# Designing a minibinder for a bacterial DUF4258 protein

The surface this binder covers is an exposed face of beta sheet, bordered by loops and a short helix. It belongs to a bacterial DUF4258 domain-containing protein, and the binder is a helical miniprotein of 92 residues. Every structure and binding outcome here comes from computation, not experiment.

Target sequence: MKQAEFRFWVDAETGEAHIYRHGVTEAEVEEVFDFGVEVHTGRGDTRVLEGPTAAGQVLRVVYLPEPDADAVFVITAYRLEGKALQSYQKRRRKRSR

Starting binder: QRRSRFPPDYPTARVIKEFLNLAQEFHQAQRQGSPREEELKRRIEETAREYPEAVEQLMEVFPDLFPADDPQAKQMAPALEIAKAALEKLRQ

Predicted complex (target, then binder):
Amino acid sequence: MKQAEFRFWVDAETGEAHIYRHGVTEAEVEEVFDFGVEVHTGRGDTRVLEGPTAAGQVLRVVYLPEPDADAVFVITAYRLEGKALQSYQKRRRKRSR
Amino acid sequence: QRRSRFPPDYPTARVIKEFLNLAQEFHQAQRQGSPREEELKRRIEETAREYPEAVEQLMEVFPDLFPADDPQAKQMAPALEIAKAALEKLRQ
Repeated sequence: MKQAEFRFWVDAETGEAHIYRHGVTEAEVEEVFDFGVEVHTGRGDTRVLEGPTAAGQVLRVVYLPEPDADAVFVITAYRLEGKALQSYQKRRRKRSR
Repeated sequence: QRRSRFPPDYPTARVIKEFLNLAQEFHQAQRQGSPREEELKRRIEETAREYPEAVEQLMEVFPDLFPADDPQAKQMAPALEIAKAALEKLRQ
């Protein structure tokens, strides 16, 4: 992923990034952009990215490109667990061979 | 005859951000029994009618916005149902 400005949806009640509700930091999201594999969600501009942080935790990041501002708008991010994590791991094994 | 209330190229991300904030406020108003609930419902409907493509994109990604069993999905779903109904009416 190119070095775009990262913008995060801000929780109006707390004044902090919404991803904090999921225990995810901005730095972790940025790491996933460096290492993640994009998962397309259909015909809109909204993108889903899945991949590891530097610490090895797998995140799903939902975002929109903002090309006029050379930025991405991150709607949410959270750790994959359970079935979602298992599905990610199956896709990575299939792709890696 | 009708003038657009928003610029023709209003960014999709800004619309989605505004919709997500409305959805949160609507949930809070419902939980608190706030008299603002009906105003917020109308604003949700207006956003869907003014920017149907942006709202449709949010609807398509909604299953991916929340981890499994996240209560936020239930909290935000009513706003999406309101928007969906407004879009269905627009298409008649």

Each design is compared with the parent sequence, the best one so far. Residues are the binder's unless marked as the target's. Substitutions arrive in groups, so no single one can claim an outcome.

## Helix 3 and the target's sheet

Problem: Are Ala13Gly, Val61Ile, Phe66Ser and Met76Phe predicted to compromise binding relative to the parent sequence?

Solution: Yes, they are. Ala13, in helix 1, rests against target Leu64, Glu66 and Phe73, whereas glycine only grazes target Leu64. In helix 3, Ile61 and the unchanged Leu65 both lose target Val62. Thinner hydrophobic packing probably outweighs Ser66's new backbone hydrogen bond to target Tyr78.

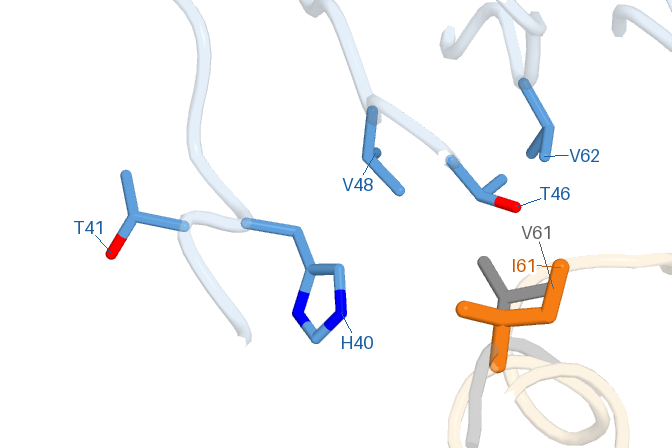
Val61Ile near target Thr46, Val48 and Val62, with the old side chain gray, the new one orange and target residues blue. These views use one predicted model apiece and draw its polar contacts as dashes; only those that persist from model to model count as bonds in the text.

Problem: What is the verdict on Val61Ile, Leu65Ile, Pro67Ser and Gln72Arg: help, hindrance or neither?

Solution: A large predicted hindrance. The binder cannot be placed reliably, so its new contacts are unknown. The substitutions alter side chains that cover target Val62, Ile75 and Tyr78, and Arg72 might be repelled by target Arg21.

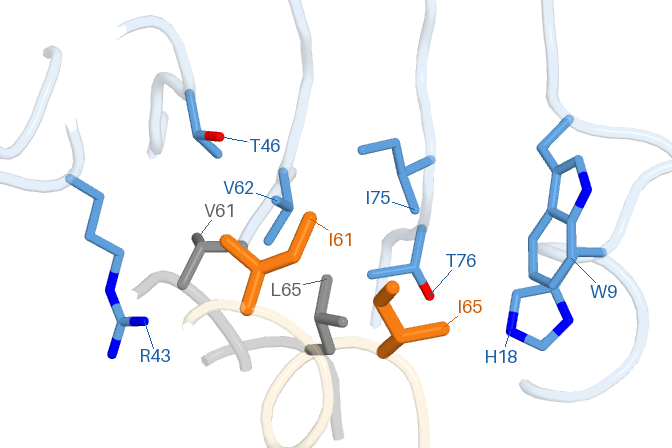
Leu65Ile and Val61Ile with target Thr46, Val62, Ile75 and Thr76.

Problem: With Gln28Arg, Asp64Lys, Pro67Gly and Asp70Glu, is the binder predicted to be tighter or looser?

Solution: Much looser, and its position shifts. Lys64 gives up the aspartate's salt bridge to target Arg60 and its packing on target Val48. In the following loop, Gly67 loses proline's contacts with target His22 and Tyr78. Arg28 leaves target Glu13, and a hydrogen bond from Glu70 to target His18 seems poor compensation.

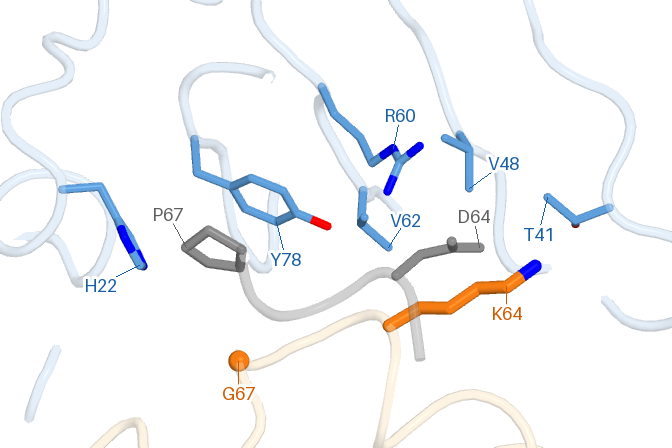
Asp64Lys and Pro67Gly with target His22, Val48, Arg60 and Tyr78.

Problem: Glu60Asp and Leu65Ile: keep or toss?

Solution: Keep; predicted binding improves, and this becomes the parent sequence. Asp60 preserves the salt bridge to target Arg43, and Ile65 covers the same target Val62, Ile75 and Thr76 as leucine. Phe66 gains target Trp9 while Pro67 loses target His22. The fit may be subtly better, but the contacts offer no clear explanation.

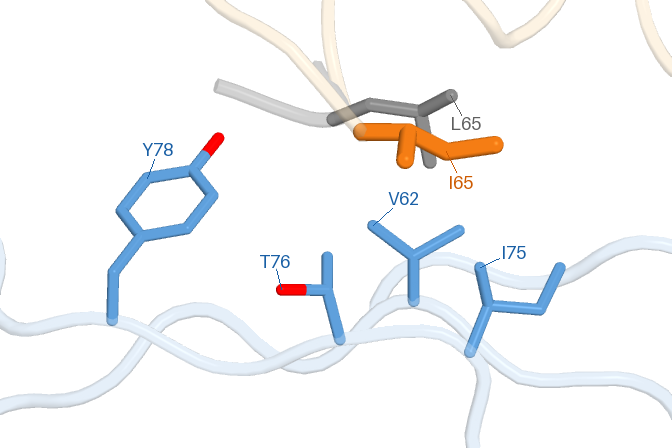
Leu65Ile beside target Val62, Ile75, Thr76 and Tyr78.

Problem: Do Pro8Phe, Ile16Val, Gln24Phe and Asp64Arg compromise predicted binding?

Solution: Yes, severely. Arg64 puts a positive charge beside target Arg60, where aspartate forms a salt bridge. Phe24 cannot reproduce glutamine's hydrogen bonds to target Asp11 and the backbone of target Ala12. These costs appear to exceed whatever Phe8 gains against the loop around target Pro67.

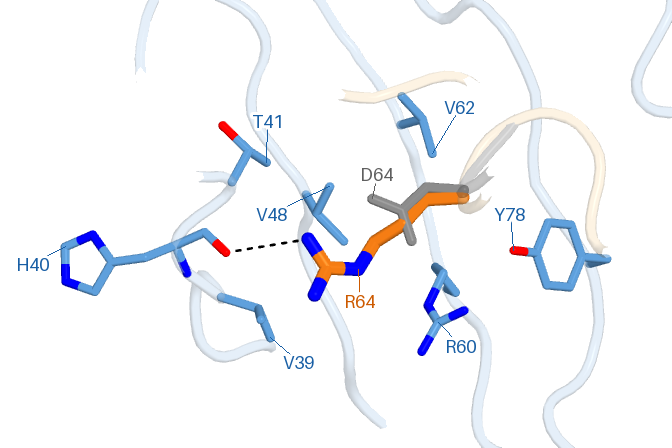
Asp64Arg with target His40, Val48, Arg60 and Tyr78.

## Helix 1 and the patch around target Trp9

Problem: Do Leu20Phe and Gln28Met help, hinder or neither?

Solution: They hinder predicted binding greatly. Phe20 keeps leucine's contact with target Trp9 and adds target Ile75, while Met28 lies closer against target Glu13. Arg31 even gains a salt bridge there. These contacts do not explain the decline, though a rigid ring may fit position 20 poorly.

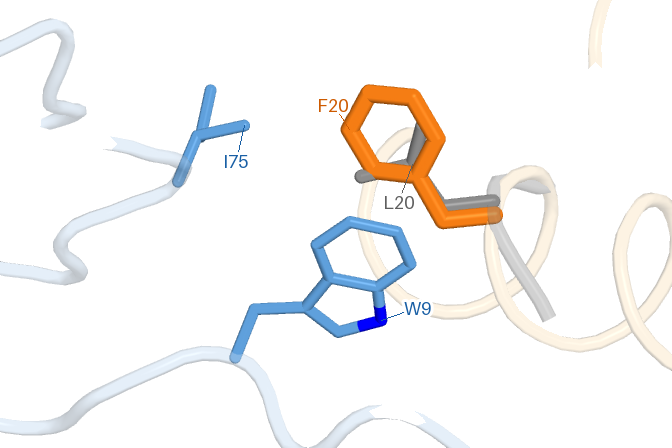
Leu20Phe next to target Trp9 and Ile75.

Problem: Is the variant with Ala13Trp, Leu20Gln, Gln28Val and Gln72Thr a tighter or a looser binder?

Solution: Far looser by prediction, with no dependable placement on the target. Glutamine makes position 20 polar where leucine meets target Trp9, and tryptophan may be too bulky for alanine's spot by target Leu64 and Phe73. Both explanations remain conjecture.

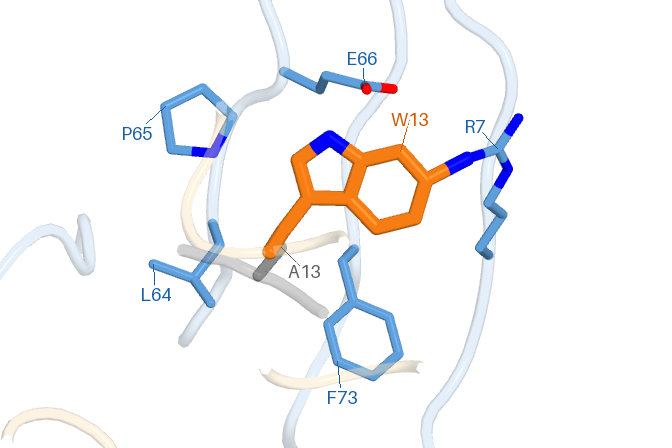
Ala13Trp with target Leu64, Glu66 and Phe73.

Problem: Asp9Arg, Ala13Phe, Asp64Trp and Gln72Asp: keep or toss, as far as binding goes?

Solution: Keep; predicted binding improves, and all four enter the parent sequence. Trp64 sacrifices a salt bridge but spreads across target Val39, Thr41, Val48 and Arg60, suggesting that a broad ring can serve here in place of a charge. In helix 4, Asp72 adds a salt bridge to target Arg21 while still hydrogen bonding to target His18. Phe13 lies against target Leu64 and Glu66, and Arg9 makes no lasting contact.

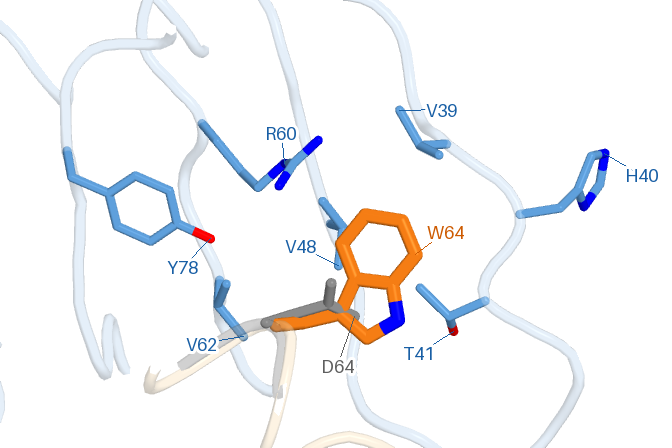
Asp64Trp with target Val39, Thr41, Val48 and Arg60.

Problem: Are Thr12Arg, Phe13Tyr, Leu20Met and Gln24Trp expected to compromise binding?

Solution: Yes, they weaken it in the model. Tyr13 adds a hydrogen bond to target Asp68, and Trp24 reaches target His18 and Arg21. However, Met20 loses target Ile75, and the hydrogen bonds from position 24 to target Ala12 and from Asp72 to target His18 disappear. The larger side chains may disturb the existing fit.

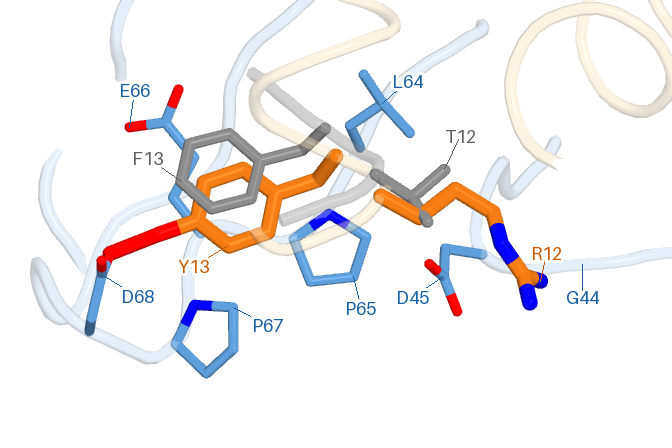
Phe13Tyr and Thr12Arg with target Asp45, Leu64, Glu66 and Asp68.

Problem: What is the verdict on Thr12Ala, Leu20Trp, Gln28Leu and Glu56Asp?

Solution: A major hindrance to predicted binding. Trp20 trades target Ile75 for target His18, and the binder moves. Ile16 and Lys17 come away from target Leu64 and Phe73, and Asn21 loses its hydrogen bond to target Trp9. The large ring plausibly levers helix 1 out of place.

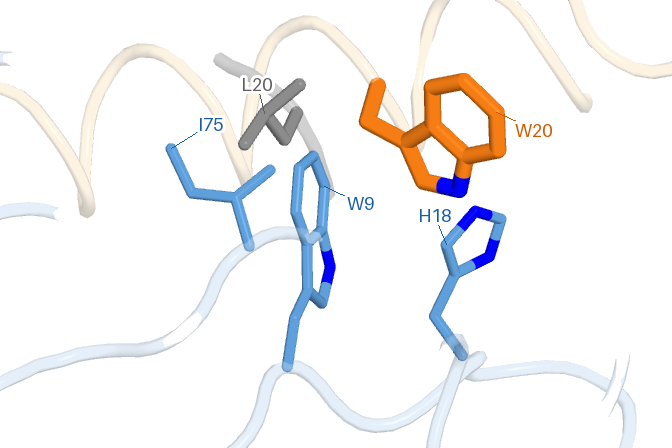
Leu20Trp among target Trp9, His18 and Ile75.

Problem: Do Lys17Arg, Leu20Met, Asp60Glu and Pro67Ala make a tighter or a looser binder?

Solution: A much looser one, the model predicts. Arg17 pairs with target Glu66 but also approaches the positive target Arg7. Met20 and Ala67 keep their predecessors' partners. Glu60 loses the salt bridge to target Arg43, and Gln57 loses hydrogen bonds to target Thr46, so a weaker hold on that loop may contribute.

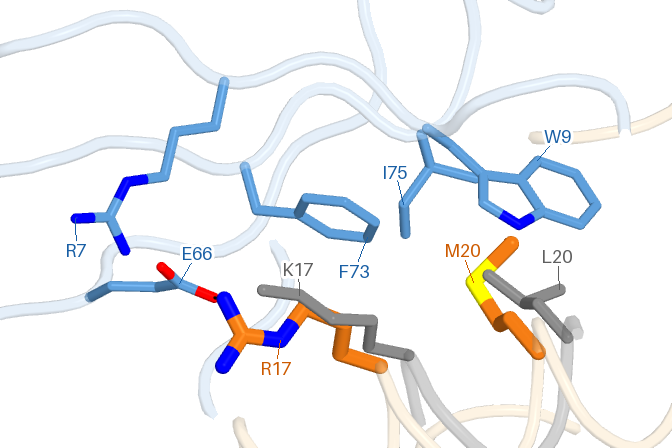
Leu20Met and Lys17Arg with target Arg7, Trp9, Glu66 and Ile75.

## The sheet and its bordering loops

Problem: Thr12Asn, Asn21Leu, Gln57Asn and Ile65Val: keep or toss?

Solution: Toss; predicted binding falls sharply. Leu21 cannot make asparagine's hydrogen bond to target Trp9. Asn57 still bonds to target Thr46 but misses target Gly44 and Asp45, while Val65 no longer reaches target Ile75. Both side chains are one carbon shorter than before, which probably leaves gaps.

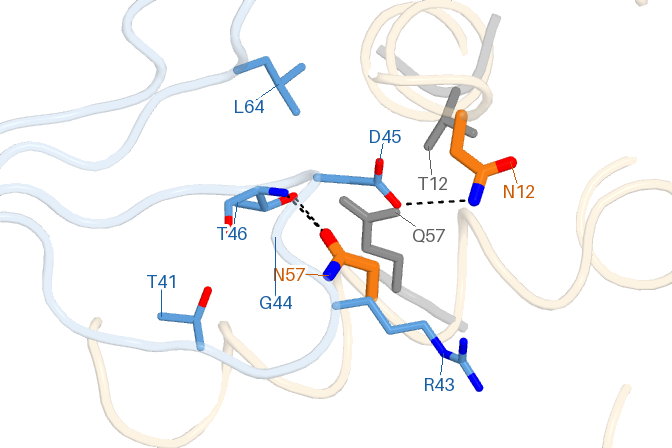
Gln57Asn and Thr12Asn with target Gly44, Asp45 and Thr46.

Problem: Do Lys17Ala, Asn21Pro, Asp60Gln and Ile65Leu compromise predicted binding?

Solution: Yes, heavily, and the binder shifts. Pro21 loses the hydrogen bond to target Trp9 and, lacking a backbone NH, may distort helix 1. Neutral Gln60 cannot form the salt bridge to target Arg43. Ala17 still meets target Phe73, and Leu65 still covers target Val62 and Ile75.

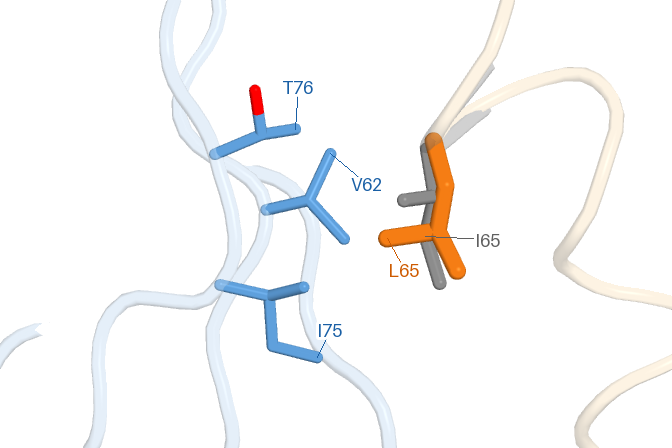
Ile65Leu with target Val62, Ile75 and Thr76.

Problem: Are Phe13Gln, Ile65Phe, Phe66Leu and Asp70Ser a help, a hindrance or neither?

Solution: A strong hindrance in the prediction. Gln13 adds hydrogen bonds to target Asp45 and Pro65, and Phe65 keeps isoleucine's partners. But Leu66 leaves target Trp9 for target Tyr78, Met76 also loses that tryptophan, and Asp72's salt bridge breaks. Uncovering the target's tryptophan is a likely cost.

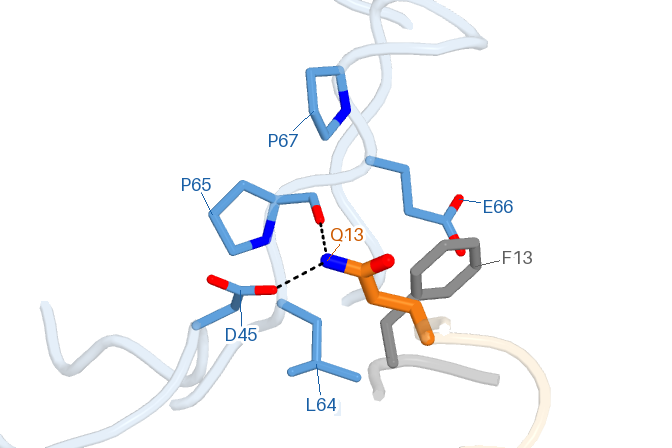
Phe13Gln with target Asp45, Leu64, Pro65 and Glu66.

Problem: With Lys17Trp, Leu20Phe, Val61Gln and Asp70Ile, is binding expected to be tighter or looser?

Solution: Far looser. Trp17 extends beyond target Phe73 to target Phe8, Trp9 and Val10, and Gln61 bonds to the backbone of target Arg43. Yet the binder moves, separating Ile16 from target Leu64 and breaking the salt bridges of Arg31 and Asp72. Two new rings may crowd helix 1's contact face.

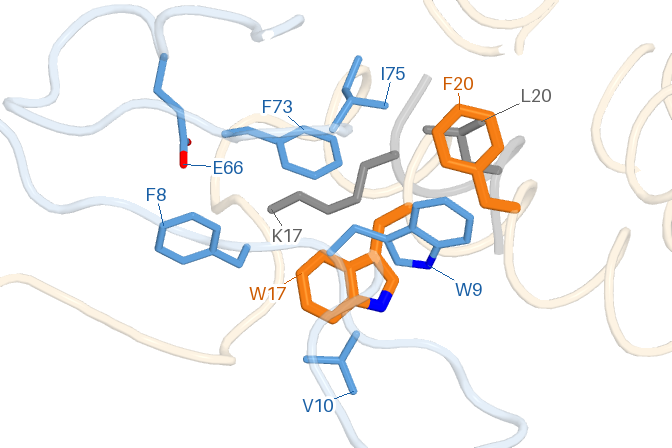
Lys17Trp and Leu20Phe with target Trp9, Phe73 and Ile75.

Problem: Phe13Glu and Met76Arg: keep or toss?

Solution: Toss; predicted binding worsens. Glu13 gains a salt bridge to target Arg7 but sits near the negative target Glu66 and loses target Leu64. Arg76 only brushes target Trp9, against which methionine packs. The binder shifts, and charge seems a poor replacement for nonpolar contact at these sites.

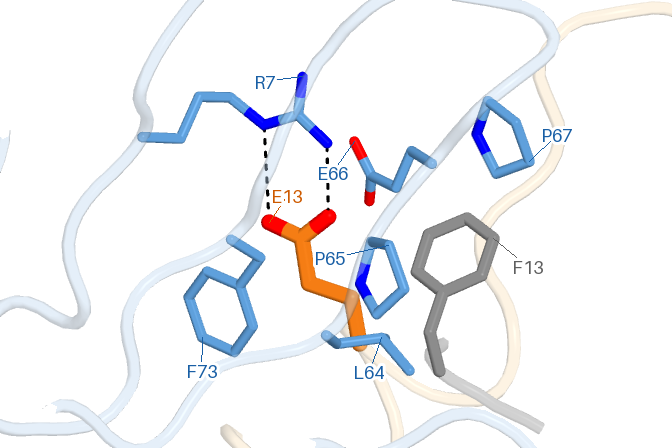
Phe13Glu with target Arg7, Leu64, Glu66 and Phe73.

Problem: Are Tyr10Gln, Gln28Leu, Val61Arg and Asp70Thr predicted to compromise binding?

Solution: No, they improve it, and this becomes the parent sequence. Where valine simply touches target Thr46, Arg61 also hydrogen bonds to the backbone of target Thr41, Arg43 and Thr46. Arginine's long reach and multiple donors suit such a loop, perhaps offsetting the loss of Asp60's salt bridge. Leu28 swaps a hydrogen bond for packing on target Ala12 and Glu13. Gln10 and Thr70 make no persistent contact.

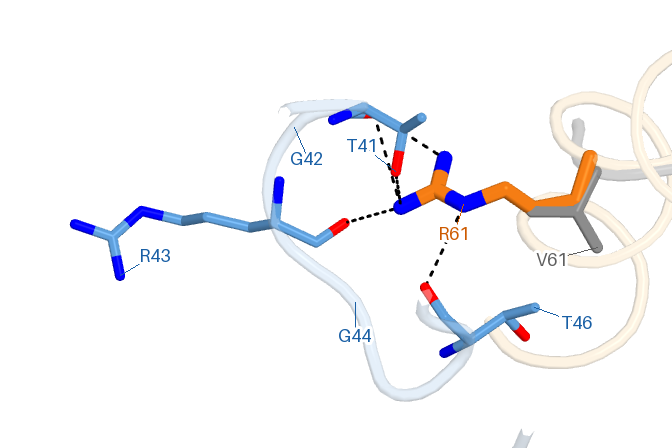
Val61Arg with target Thr41, Gly42, Arg43, Gly44 and Thr46.

Problem: What is the verdict on Phe13Leu, Lys17Asp, Leu28Glu and Phe66Leu?

Solution: A large predicted hindrance, with the binder displaced. Asp17 forfeits lysine's salt bridge to target Glu66, and Glu28 brings a like charge up to target Glu13. Leu13 exchanges target Asp45 and Pro67 for target Leu64, and Leu66 again loses target Trp9. Mismatched charge and reduced packing probably both matter.

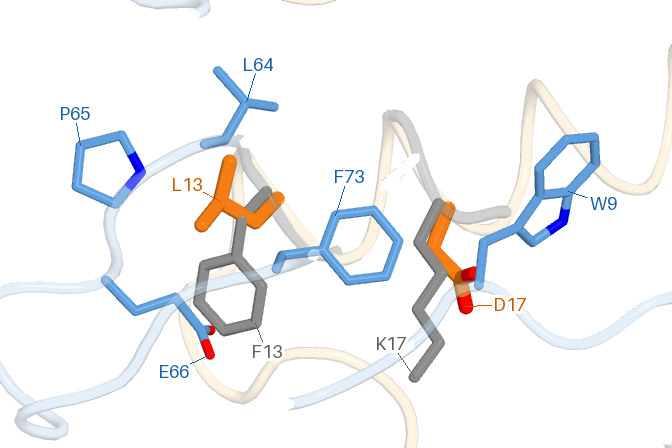
Phe13Leu and Lys17Asp with target Leu64, Glu66 and Phe73, the old binder overlaid on the new pose.

Problem: Is the variant with Leu20Tyr and Met76Val a tighter or a looser binder?

Solution: Much looser, as modelled. Tyr20 contacts target Trp9 and Ile75 as leucine does, but the shorter Val76 hardly reaches the tryptophan. Gln57 also loses its hydrogen bonds to target Thr46, hinting that a poor fit here carries across the interface.

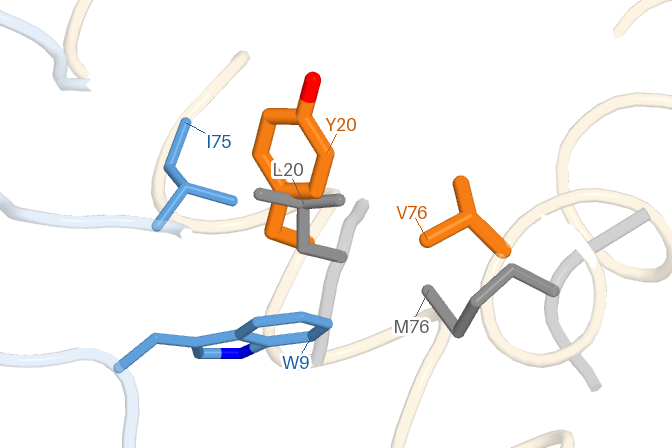
Leu20Tyr and Met76Val beside target Trp9 and Ile75.

## The whole interface

The best design carries Asp9Arg, Tyr10Gln, Ala13Phe, Gln28Leu, Glu60Asp, Val61Arg, Asp64Trp, Leu65Ile, Asp70Thr and Gln72Asp. Its predicted binding is far better than the starting binder's, and its interface is modelled with confidence.

Final binder: QRRSRFPPRQPTFRVIKEFLNLAQEFHLAQRQGSPREEELKRRIEETAREYPEAVEQLMDRFPWIFPADTPDAKQMAPALEIAKAALEKLRQ

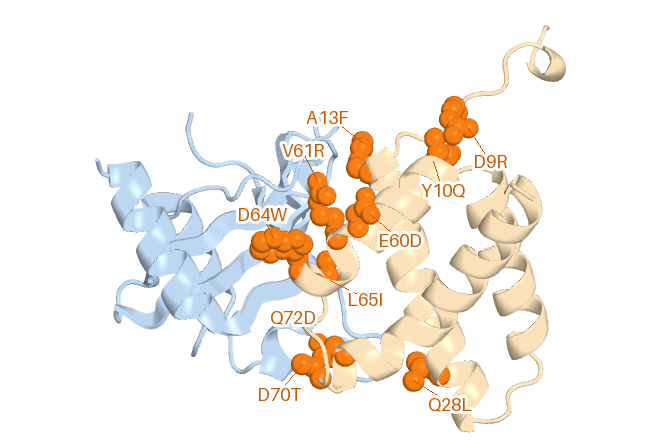
The final complex, with the target pale blue, the binder pale orange and side chains that differ from the start as orange spheres.

What does this target want from a binder? The predictions favor a closely fitted nonpolar center. Leu20, Phe66 and Met76 surround target Trp9, Ile16 covers target Leu64, and Ile65 covers target Val62 and Ile75. Aromatic rings suit the flanks, with Phe13 by target Glu66 and Pro67, and Trp64 across target Val39, Val48 and Arg60.

At the edges, they favor matched polar groups. Gln57 and Arg61 bond to the target's Thr41 to Thr46 loop, and Asn21 and Gln24 to target Trp9 and the backbone just beyond it. Asp72 pairs with target Arg21, while Arg14, Lys17 and Arg31 pair with target Asp68, Glu66 and Glu13.

The predictions argue against replacing Leu20, especially with a ring, and against shortening side chains 57, 65, 66 or 76. They also disfavor positive charge at 64, negative charge at 13, 17 or 28, and proline within helix 1. Each preference is inferred from grouped substitutions, and extra contacts alone often fail to improve predicted binding.